Antibody Fv variants against monooxygenase YcnE

A glutamine on a target helix, hydrogen-bonded to the backbone of the antibody's CDR-H3 loop, marks this site on monooxygenase YcnE from Methanimicrococcus. Around it lie several glutamates and a hydrophobic patch bordered by a loop. All structures and binding outcomes here are predictions from modeled complexes, with nothing measured.

Target sequence: MLIVNAVIKIKPGTEKEFLEKVQPLITASRKDEGCLSYALFKSTEEENSFMMIEQWENPEMLEKHSQQPHYLKFGEDAGPLMAAELSIQAYPVAD

Starting Fv: VH: QITLKESGPTLVKPTQTLTLTCTFSGFSSGFFQIPASWIRQPPGKALEWLASIFIIDYKSYNPSLKSRLTVTKDTSKNQVVLTMTNMDPVDTATYYCARIYMLYFDYWGQGTLVTVSS VL: DIQMTQSPSSLSTSVGDRVTITCRASQDIKNELAWYQQKPGKAPKLLIYDATSLQSGVASRFSGSGSGTDFTFTISSLQPEDVATYFCQQRRLFRWTFGQGTKLEIK

Modelled complex:
């Protein structure tokens, strides 16, 4: 099992557009092969800061997810809204 | 205007190690880490996939060449680096880097010819 | 590894002719196949992905068909600028293999 924390930092004033663009990603990603969980969280302490917390069966399922149309489309739509590079931390967990 | 550019030596001697760098430009630097592949083509011959690197440093190698290949990336520089050990004259080829998109190669560099001769 | 076999290895035909190139996979690859065009001295250009889908900016005279193990690439009416080598590529299992290519020339 793989736990993924993806830190997302967006430009000020873009939250509404970001949340509209990310919802199709979340809905579709939960149906991806090997997805055990997929949820977006907003920081209560830092404005314009979010984390996608994900669980995947293995690293191959995560990489397959990253190549899905819904993932790639979100990357294109969210790119202009980002204030910093996406930070992805992946943690293997014993089964 | 998305571009990829290969850089590195154009001439190496047998047994030497080849190091090639692919530099990406014109891509959004925000959300995506860019997955990339190295592919080579000997003069007049078929394309051969060498190695790929993905978003969490997941790597895939051509099984027939795996012992000779290493692929790494530096996302802060928008670079992907290929290292290939124990070069031989049969490794003379044009080396390309390409972006992986939907598991296909939609953008390619211009390629760099690497000649291996004594 | 999945082997890709193209036919014919070369083809010479006239402007305006219909061109057909075939590609066979050594095992079932579903629709996970692409067609590329490579002009002399240039990098490959993606034309068709997922066996039948036309890449953005590619002329509609290019098309692909097939699934499983047998795939076909078609140019409906050959143009002078279509002189190139064409090859298929499978993308199953994160291990890409290419067909040997078909060199297309104009008489």
């Amino acid at each position: 099992m793989l736990i993924v924390n993806a830190v997302i930092k967006i430009k000020p004033g873009t939250e509404k557009e970001f949340l509209e663009k990310v919802q199709p990603l979340i809905t579709a990603s939960r149906k991806d092969e090997g997805c055990l969980s997929y949820a977006l969280f907003k920081s209560t302490e830092e404005e314009n800061s979010f984390m996608m917390i994900e669980q995947w069966e293995n690293p191959e399922m995560l990489e397959k997810h990253s190549q899905q149309p819904h993932y790639l489309k979100f990357g294109e739509d969210a790119g202009p809204l980002m204030a910093a590079e996406l930070s992805i931390q992946a943690y293997p967990v014993a089964d | 205007q998305i571009t990829l550019k290969e850089s590195g030596p154009t001439l190496v001697k047998p047994t030497q190690t080849l190091t090639l760098t692919c530099t990406f430009s014109g891509f959004s630097s925000g959300f995506f880490q860019i997955p990339a592949s190295w592919i080579r083509q000997p003069p007049g011959k078929a394309l051969e996939w060498l190695a790929s690197i993905f978003i969490i440093d997941y790597k895939s190698y051509n099984p027939s060449l795996k012992s000779r290949l290493t692929v790494t990336k530096d996302t802060s520089k928008n670079q992907v680096v290929l290292t290939m050990t124990n070069m031989d004259p049969v490794d003379t080829a044009t080396y390309y880097c390409a972006r992986i998109y939907m598991l296909y190669f939609d953008y390619w560099g211009q390629g760099t010819l690497v000649t291996v001769s004594s | 590894d999945i082997q890709m076999t193209q036919s014919p290895s070369s083809l010479s035909t006239s402007v305006g002719d219909r061109v057909t190139i075939t590609c066979r996979a050594s095992q079932d690859i579903k629709n996970e196949l692409a067609w590329y065009q490579q002009k002399p001295g240039k990098a490959p250009k993606l034309l068709i992905y997922d066996a039948t889908s036309l890449q953005s900016g590619v002329a509609s005279r290019f098309s692909g068909s097939g699934s499983g193990t047998d795939f076909t690439f078609t140019i409906s009416s050959l143009q002078p600028e279509d002189v190139a080598t064409y090859f298929c590529q499978q993308r199953r299992l994160f291990r890409w293999t290419f067909g040997q290519g078909t060199k297309l020339e104009i008489k």

Numbering runs sequentially along each chain, and binder residues are marked VH or VL. Each variant is built on and compared with the parent sequence, the best design up to that point.

VL F94D scores below the parent sequence. In CDR-L3, the phenylalanine lies against target E60, E63 and K64, whereas the aspartate variant cannot be placed reliably on the target. Trading a broad ring for a negative charge beside glutamates probably costs packing and adds repulsion. The change is dropped.

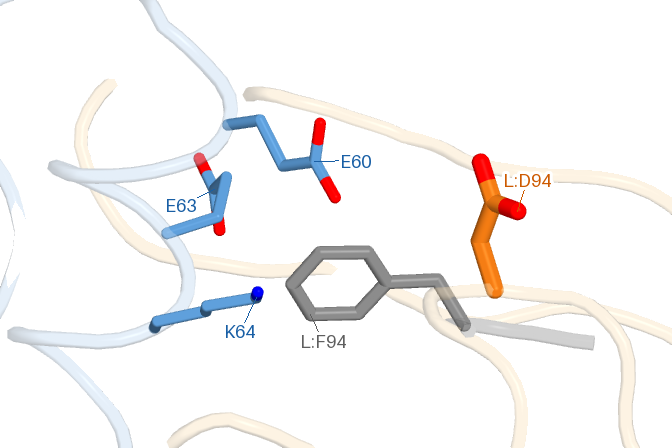
VL F94D beside target E60, E63 and K64, with the old side chain in gray, the new one in orange and target residues in blue. Dashes in these pictures mark polar contacts in a single prediction; the description keeps to bonds found in a majority of the models.

VH F32W + I56L + M102W scores far below the parent and is discarded. In the parent, VH F32 in CDR-H1 rests on target Y71 and G75. VH I56 in CDR-H2 meets target L62 and A90, and VH M102 in CDR-H3 meets target L72, while their backbones hydrogen-bond to target E63 and Q67, respectively. The variant has no dependable pose. The tryptophans may crowd the helical surface, but no single change can be blamed.

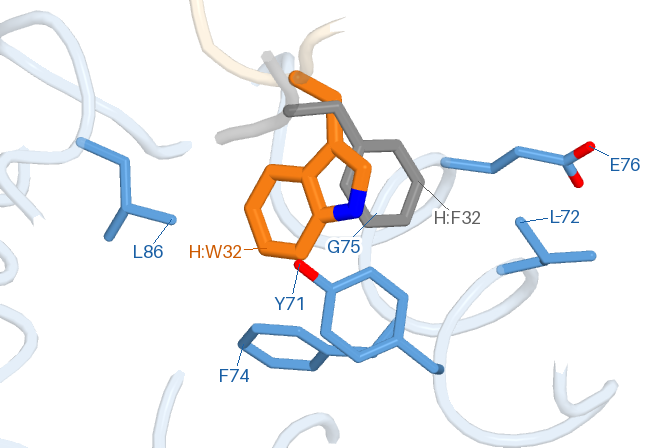
VH F32W among target Y71, L72, F74, G75, E76 and L86.

With VH Y58K, the design falls far below the parent. This CDR-H2 tyrosine leans on target E63, and with lysine the binding geometry becomes uncertain. Lysine could in principle pair with a glutamate, so the result suggests that the ring's flat surface matters more here than an opposite charge. Tyrosine stays.

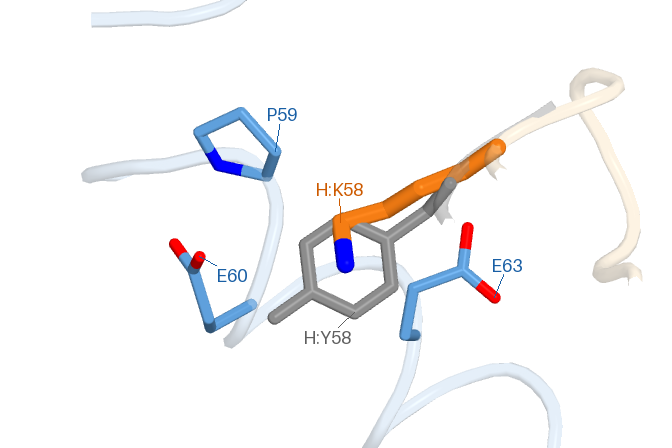
VH Y58K near target P59, E60 and E63.

VH L103D also scores far below the parent. The CDR-H3 leucine presses against target Q67 and hydrogen-bonds to it through the backbone. No trustworthy complex emerges with aspartate, which likely removes nonpolar cover from that bond and brings a charge that is costly to bury. Leucine is retained.

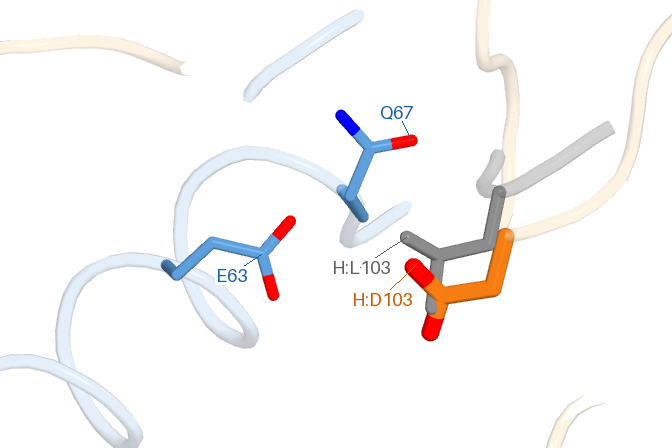
VH L103D with target E63 and Q67.

The variant VH F31L + Y101F comes in below the parent. VH F31 in CDR-H1 occupies the hydrophobic patch of target F74, G75, M82 and L86, while VH Y101 in CDR-H3 touches target L72 and hydrogen-bonds to target E76. Leucine offers less surface and phenylalanine lacks the hydroxyl. Either loss could matter, but the new pose is too uncertain to tell, and neither change is kept.

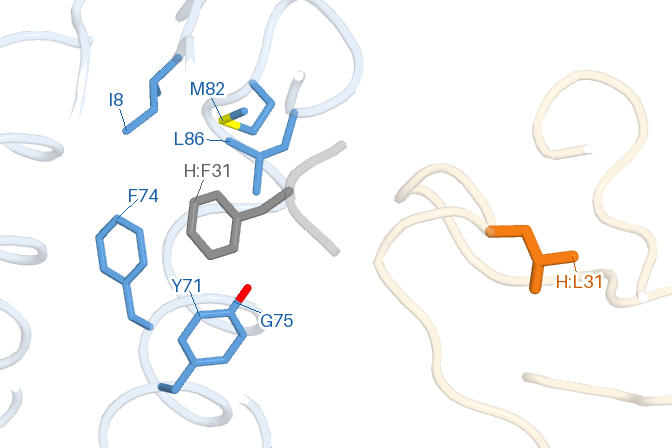
VH F31L, with the variant laid onto the parent's pose, among target I8, Y71, F74, G75, M82 and L86.

VH I55T + I100L scores below the parent and is set aside. VH I55 in CDR-H2 sits against target S66, with a backbone hydrogen bond to target E63, and VH I100 in CDR-H3 only grazes target Q67. The variant's placement is unreliable. The smaller, more polar threonine may pack less well, though the leucine could also disturb its own loop.

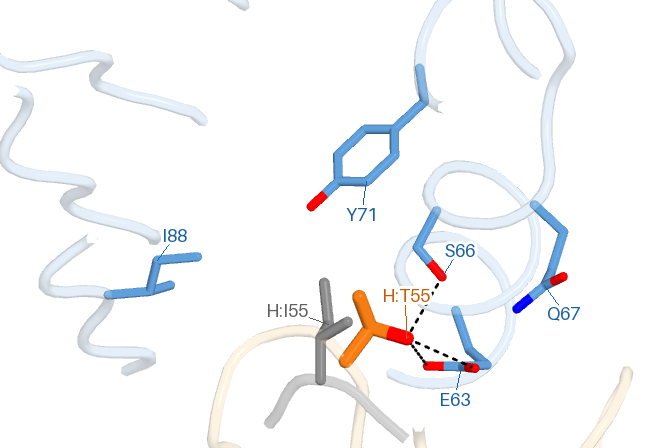
VH I55T near target E63, S66, Q67, Y71 and I88.

VH F31W + VH D57G + VL R95L scores about level with the parent. The tryptophan keeps the phenylalanine's partners and also reaches target I8, L25 and Y71. VH F32 shifts from target Y71 to E76, and VH Q33 gains a hydrogen bond to the backbone of target L86. The other changed positions have no lasting target contact before or after. The patch evidently has room for a larger ring, but the added contacts bring no net gain in this combination, and the parent stands.

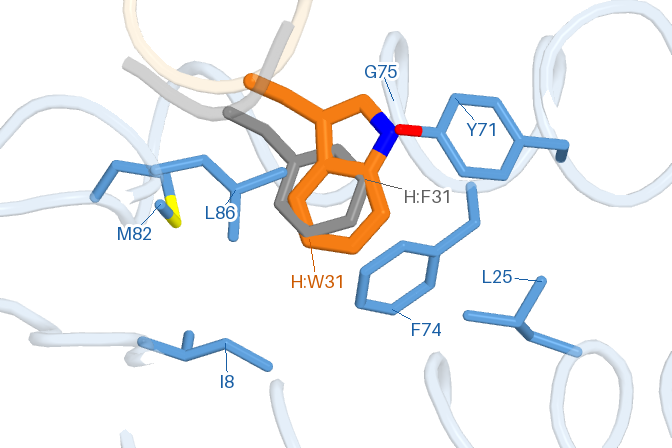
VH F31W among target I8, L25, Y71, F74, G75, M82 and L86.

VH F54G scores above the parent. The CDR-H2 phenylalanine lies on target E63, which the glycine hardly reaches. Reduced contact does not itself explain the gain; possibly glycine relieves crowding or lets the loop settle more comfortably. This variant becomes the parent sequence.

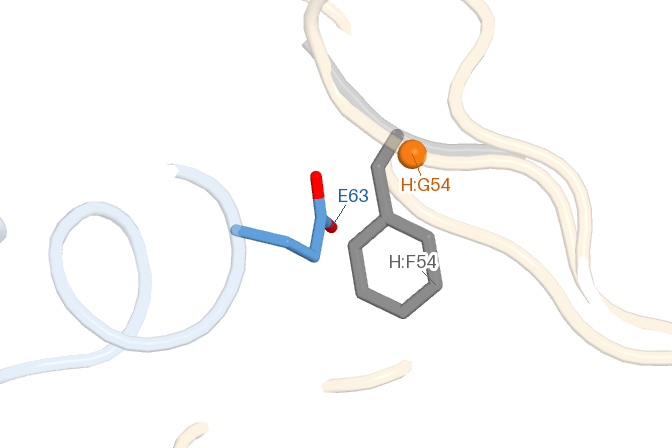
VH F54G beside target E63.

Adding VH G30L + K59E lifts the design above that parent. In the parent's model, VH G30 in CDR-H1 only brushes target E85. Leucine lies along target M82, A84 and E85, and its backbone makes the hydrogen bond to the target L86 backbone seen in the starting design. VH F32 also gains contact with target L72 and E76. VH position 59 has no persistent target contact with either residue, so leucine anchoring the loop is the likelier cause, though it is not tested alone. Both changes carry forward.

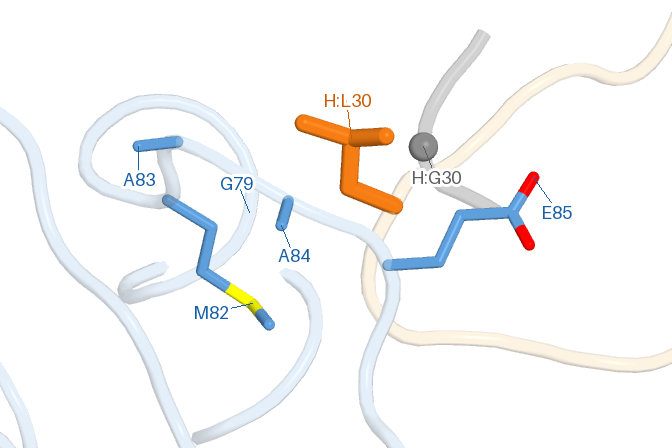
VH G30L alongside target G79, M82, A83, A84 and E85.

VH Q33P scores below the new parent and is dropped. Neither residue at this CDR-H1 position holds a steady contact with the target, and the only gain elsewhere is VH I56 touching target E63. The contacts do not account for the decline, although proline may constrain the loop unfavorably.

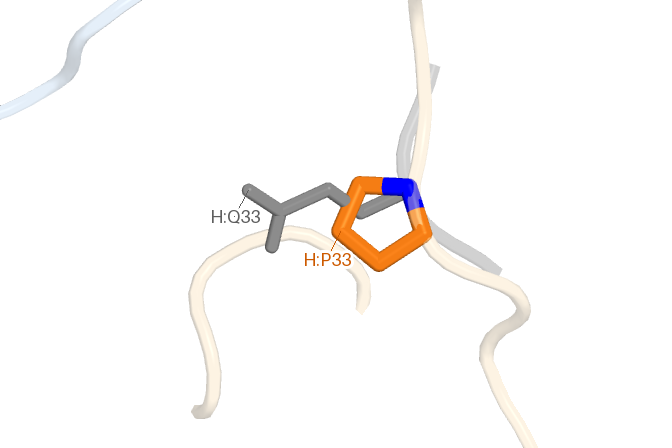
VH Q33P, with no target residue close enough to be drawn.

The pair VH L30V + VL F94T lands below the parent. Valine merely skims target E85, losing the leucine's packing and its backbone bond to target L86. Nearby, VH F31 loses target Y71 and F74, and VH F32 loses target L72. In VL, the ring's contact with target E63 gives way to threonine touching and hydrogen-bonding to target E60, and VL R92 gains a backbone bond to target K64. A loosened CDR-H1 plausibly outweighs these gains. Neither change is kept.

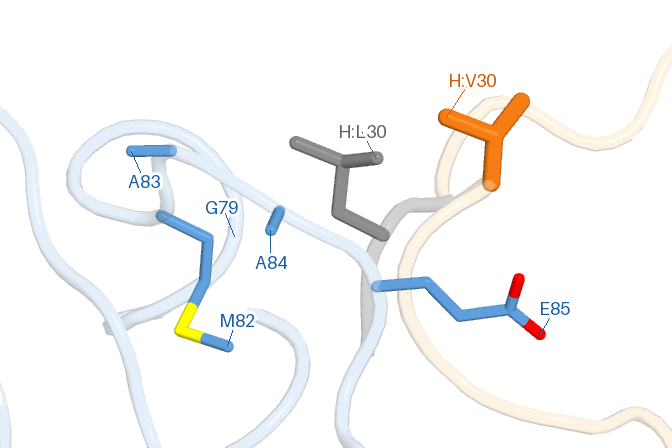
VH L30V alongside target G79, M82, A83, A84 and E85.

VH M102G + VL R92D scores below the parent, which stays as it is. Glycine still hydrogen-bonds to target Q67, now backbone to backbone, and the CDR-L3 aspartate removes a positive charge near target K64 without forming a stable contact. VH S28 picks up target G79, and VH P35 settles against target Q67. However, VH L103 loses both its packing and its bond to target Q67, and VH F32 loses target E76. These losses may explain the result, but cannot be assigned to either change.

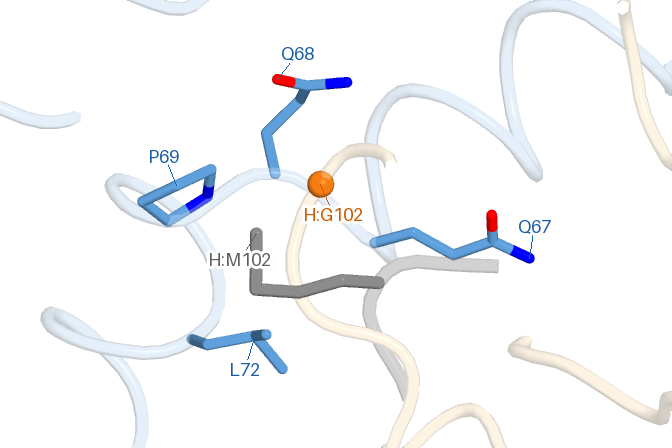
VH M102G near target Q67, Q68, P69 and L72.

With VH L30T + F32I, the design scores far below the parent. Threonine keeps none of the leucine's steady contacts along the target loop from M82 to L86. Isoleucine touches target Y71 and G75, where phenylalanine spans L72, G75 and E76. Smaller, beta-branched side chains seem poorly suited to covering this surface, though their effects are not separated. The variant is discarded.

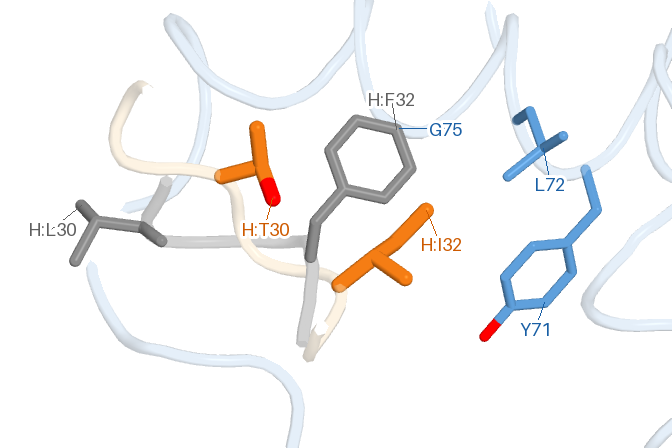
VH L30T + F32I, with the old binder laid onto the new pose, near target Y71, L72 and G75.

VH F31Y + L103V falls far below the parent and is not kept. In the parent, VH F31 nestles among target Y71, F74, G75, M82 and L86, and VH L103 covers target Q67. The variant yields no reliable arrangement. Since tryptophan fits at VH position 31, burying a hydroxyl is a likelier problem than size, and the shorter valine may also cover the glutamine poorly.

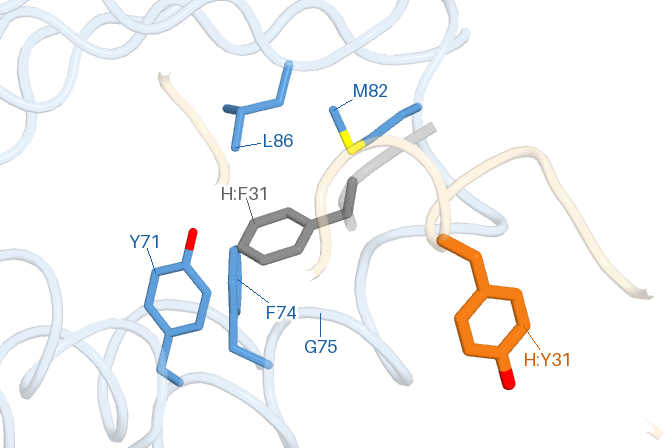
VH F31Y, with the variant laid onto the parent's pose, among target Y71, F74, G75, M82 and L86.

VH P35V + VH M102G + VL N31D scores far above the parent. Valine in CDR-H1 only grazes target Q67, as proline does, and VL position 31 in CDR-L1 has no steady target contact before or after. Glycine preserves the backbone bond to target Q67, and this time VH L103 keeps its hold too. VH Q33 gains a hydrogen bond to the target L86 backbone, VL R92 no longer sits close to the like charge of target K64, and VH I56 loses contact with target I88. The new bond and reduced repulsion may contribute, but the contacts do not fully explain so large a gain or single out a cause. All three changes are kept.

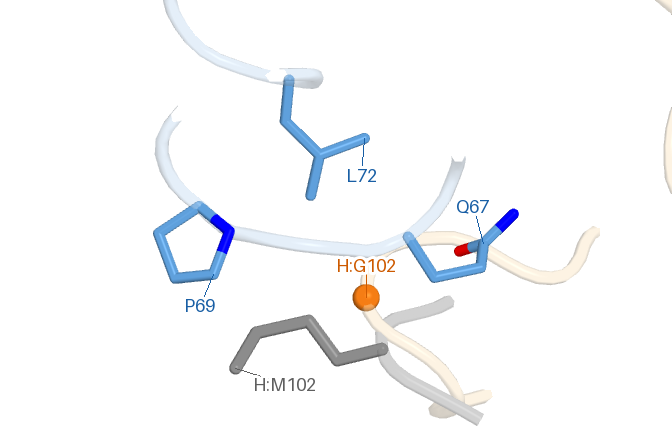
VH M102G near target Q67, P69 and L72.

This last variant is the best overall, with predicted binding that scores far above the start. It carries VH G30L + P35V + F54G + K59E + M102G and VL N31D.

Final Fv: VH: QITLKESGPTLVKPTQTLTLTCTFSGFSSLFFQIVASWIRQPPGKALEWLASIGIIDYESYNPSLKSRLTVTKDTSKNQVVLTMTNMDPVDTATYYCARIYGLYFDYWGQGTLVTVSS VL: DIQMTQSPSSLSTSVGDRVTITCRASQDIKDELAWYQQKPGKAPKLLIYDATSLQSGVASRFSGSGSGTDFTFTISSLQPEDVATYFCQQRRLFRWTFGQGTKLEIK

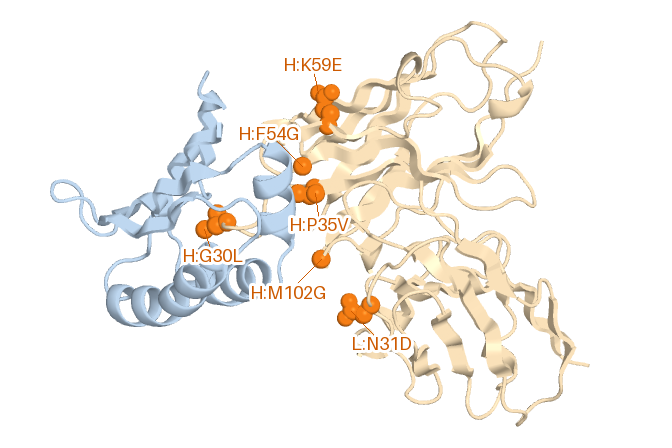
The whole final complex, with the target in pale blue, the binder in pale orange and side chains that differ from the start as orange spheres.

The predictions favor a hydrophobic CDR-H1. VH L30 lies along target M82 to E85, VH F31 fills the patch around target F74 and L86, and VH F32 covers target L72, G75 and E76. The backbone of target L86 forms hydrogen bonds with VH L30 and Q33. At target Q67, the favored arrangement is backbone bonding from VH G102 and L103, with leucine supplying cover and no side chain required at VH position 102. Beside them, VH Y101 offers a ring to target L72 and a hydrogen bond to target E76.

Toward the acidic end of the site, the models favor isoleucines at VH 55 and 56, whose backbones bond to target E63, and aromatic rings at VH 58 and VL 94 against target E60 and E63. At VH 54, glycine is preferred to phenylalanine. The clearest things to avoid, each tested alone, are lysine at VH 58, aspartate at VH 103 or VL 94, and proline at VH 33. Combined changes also argue, less firmly, against beta-branched residues at VH 30, 32 and 103, and against leucine or tyrosine at VH 31.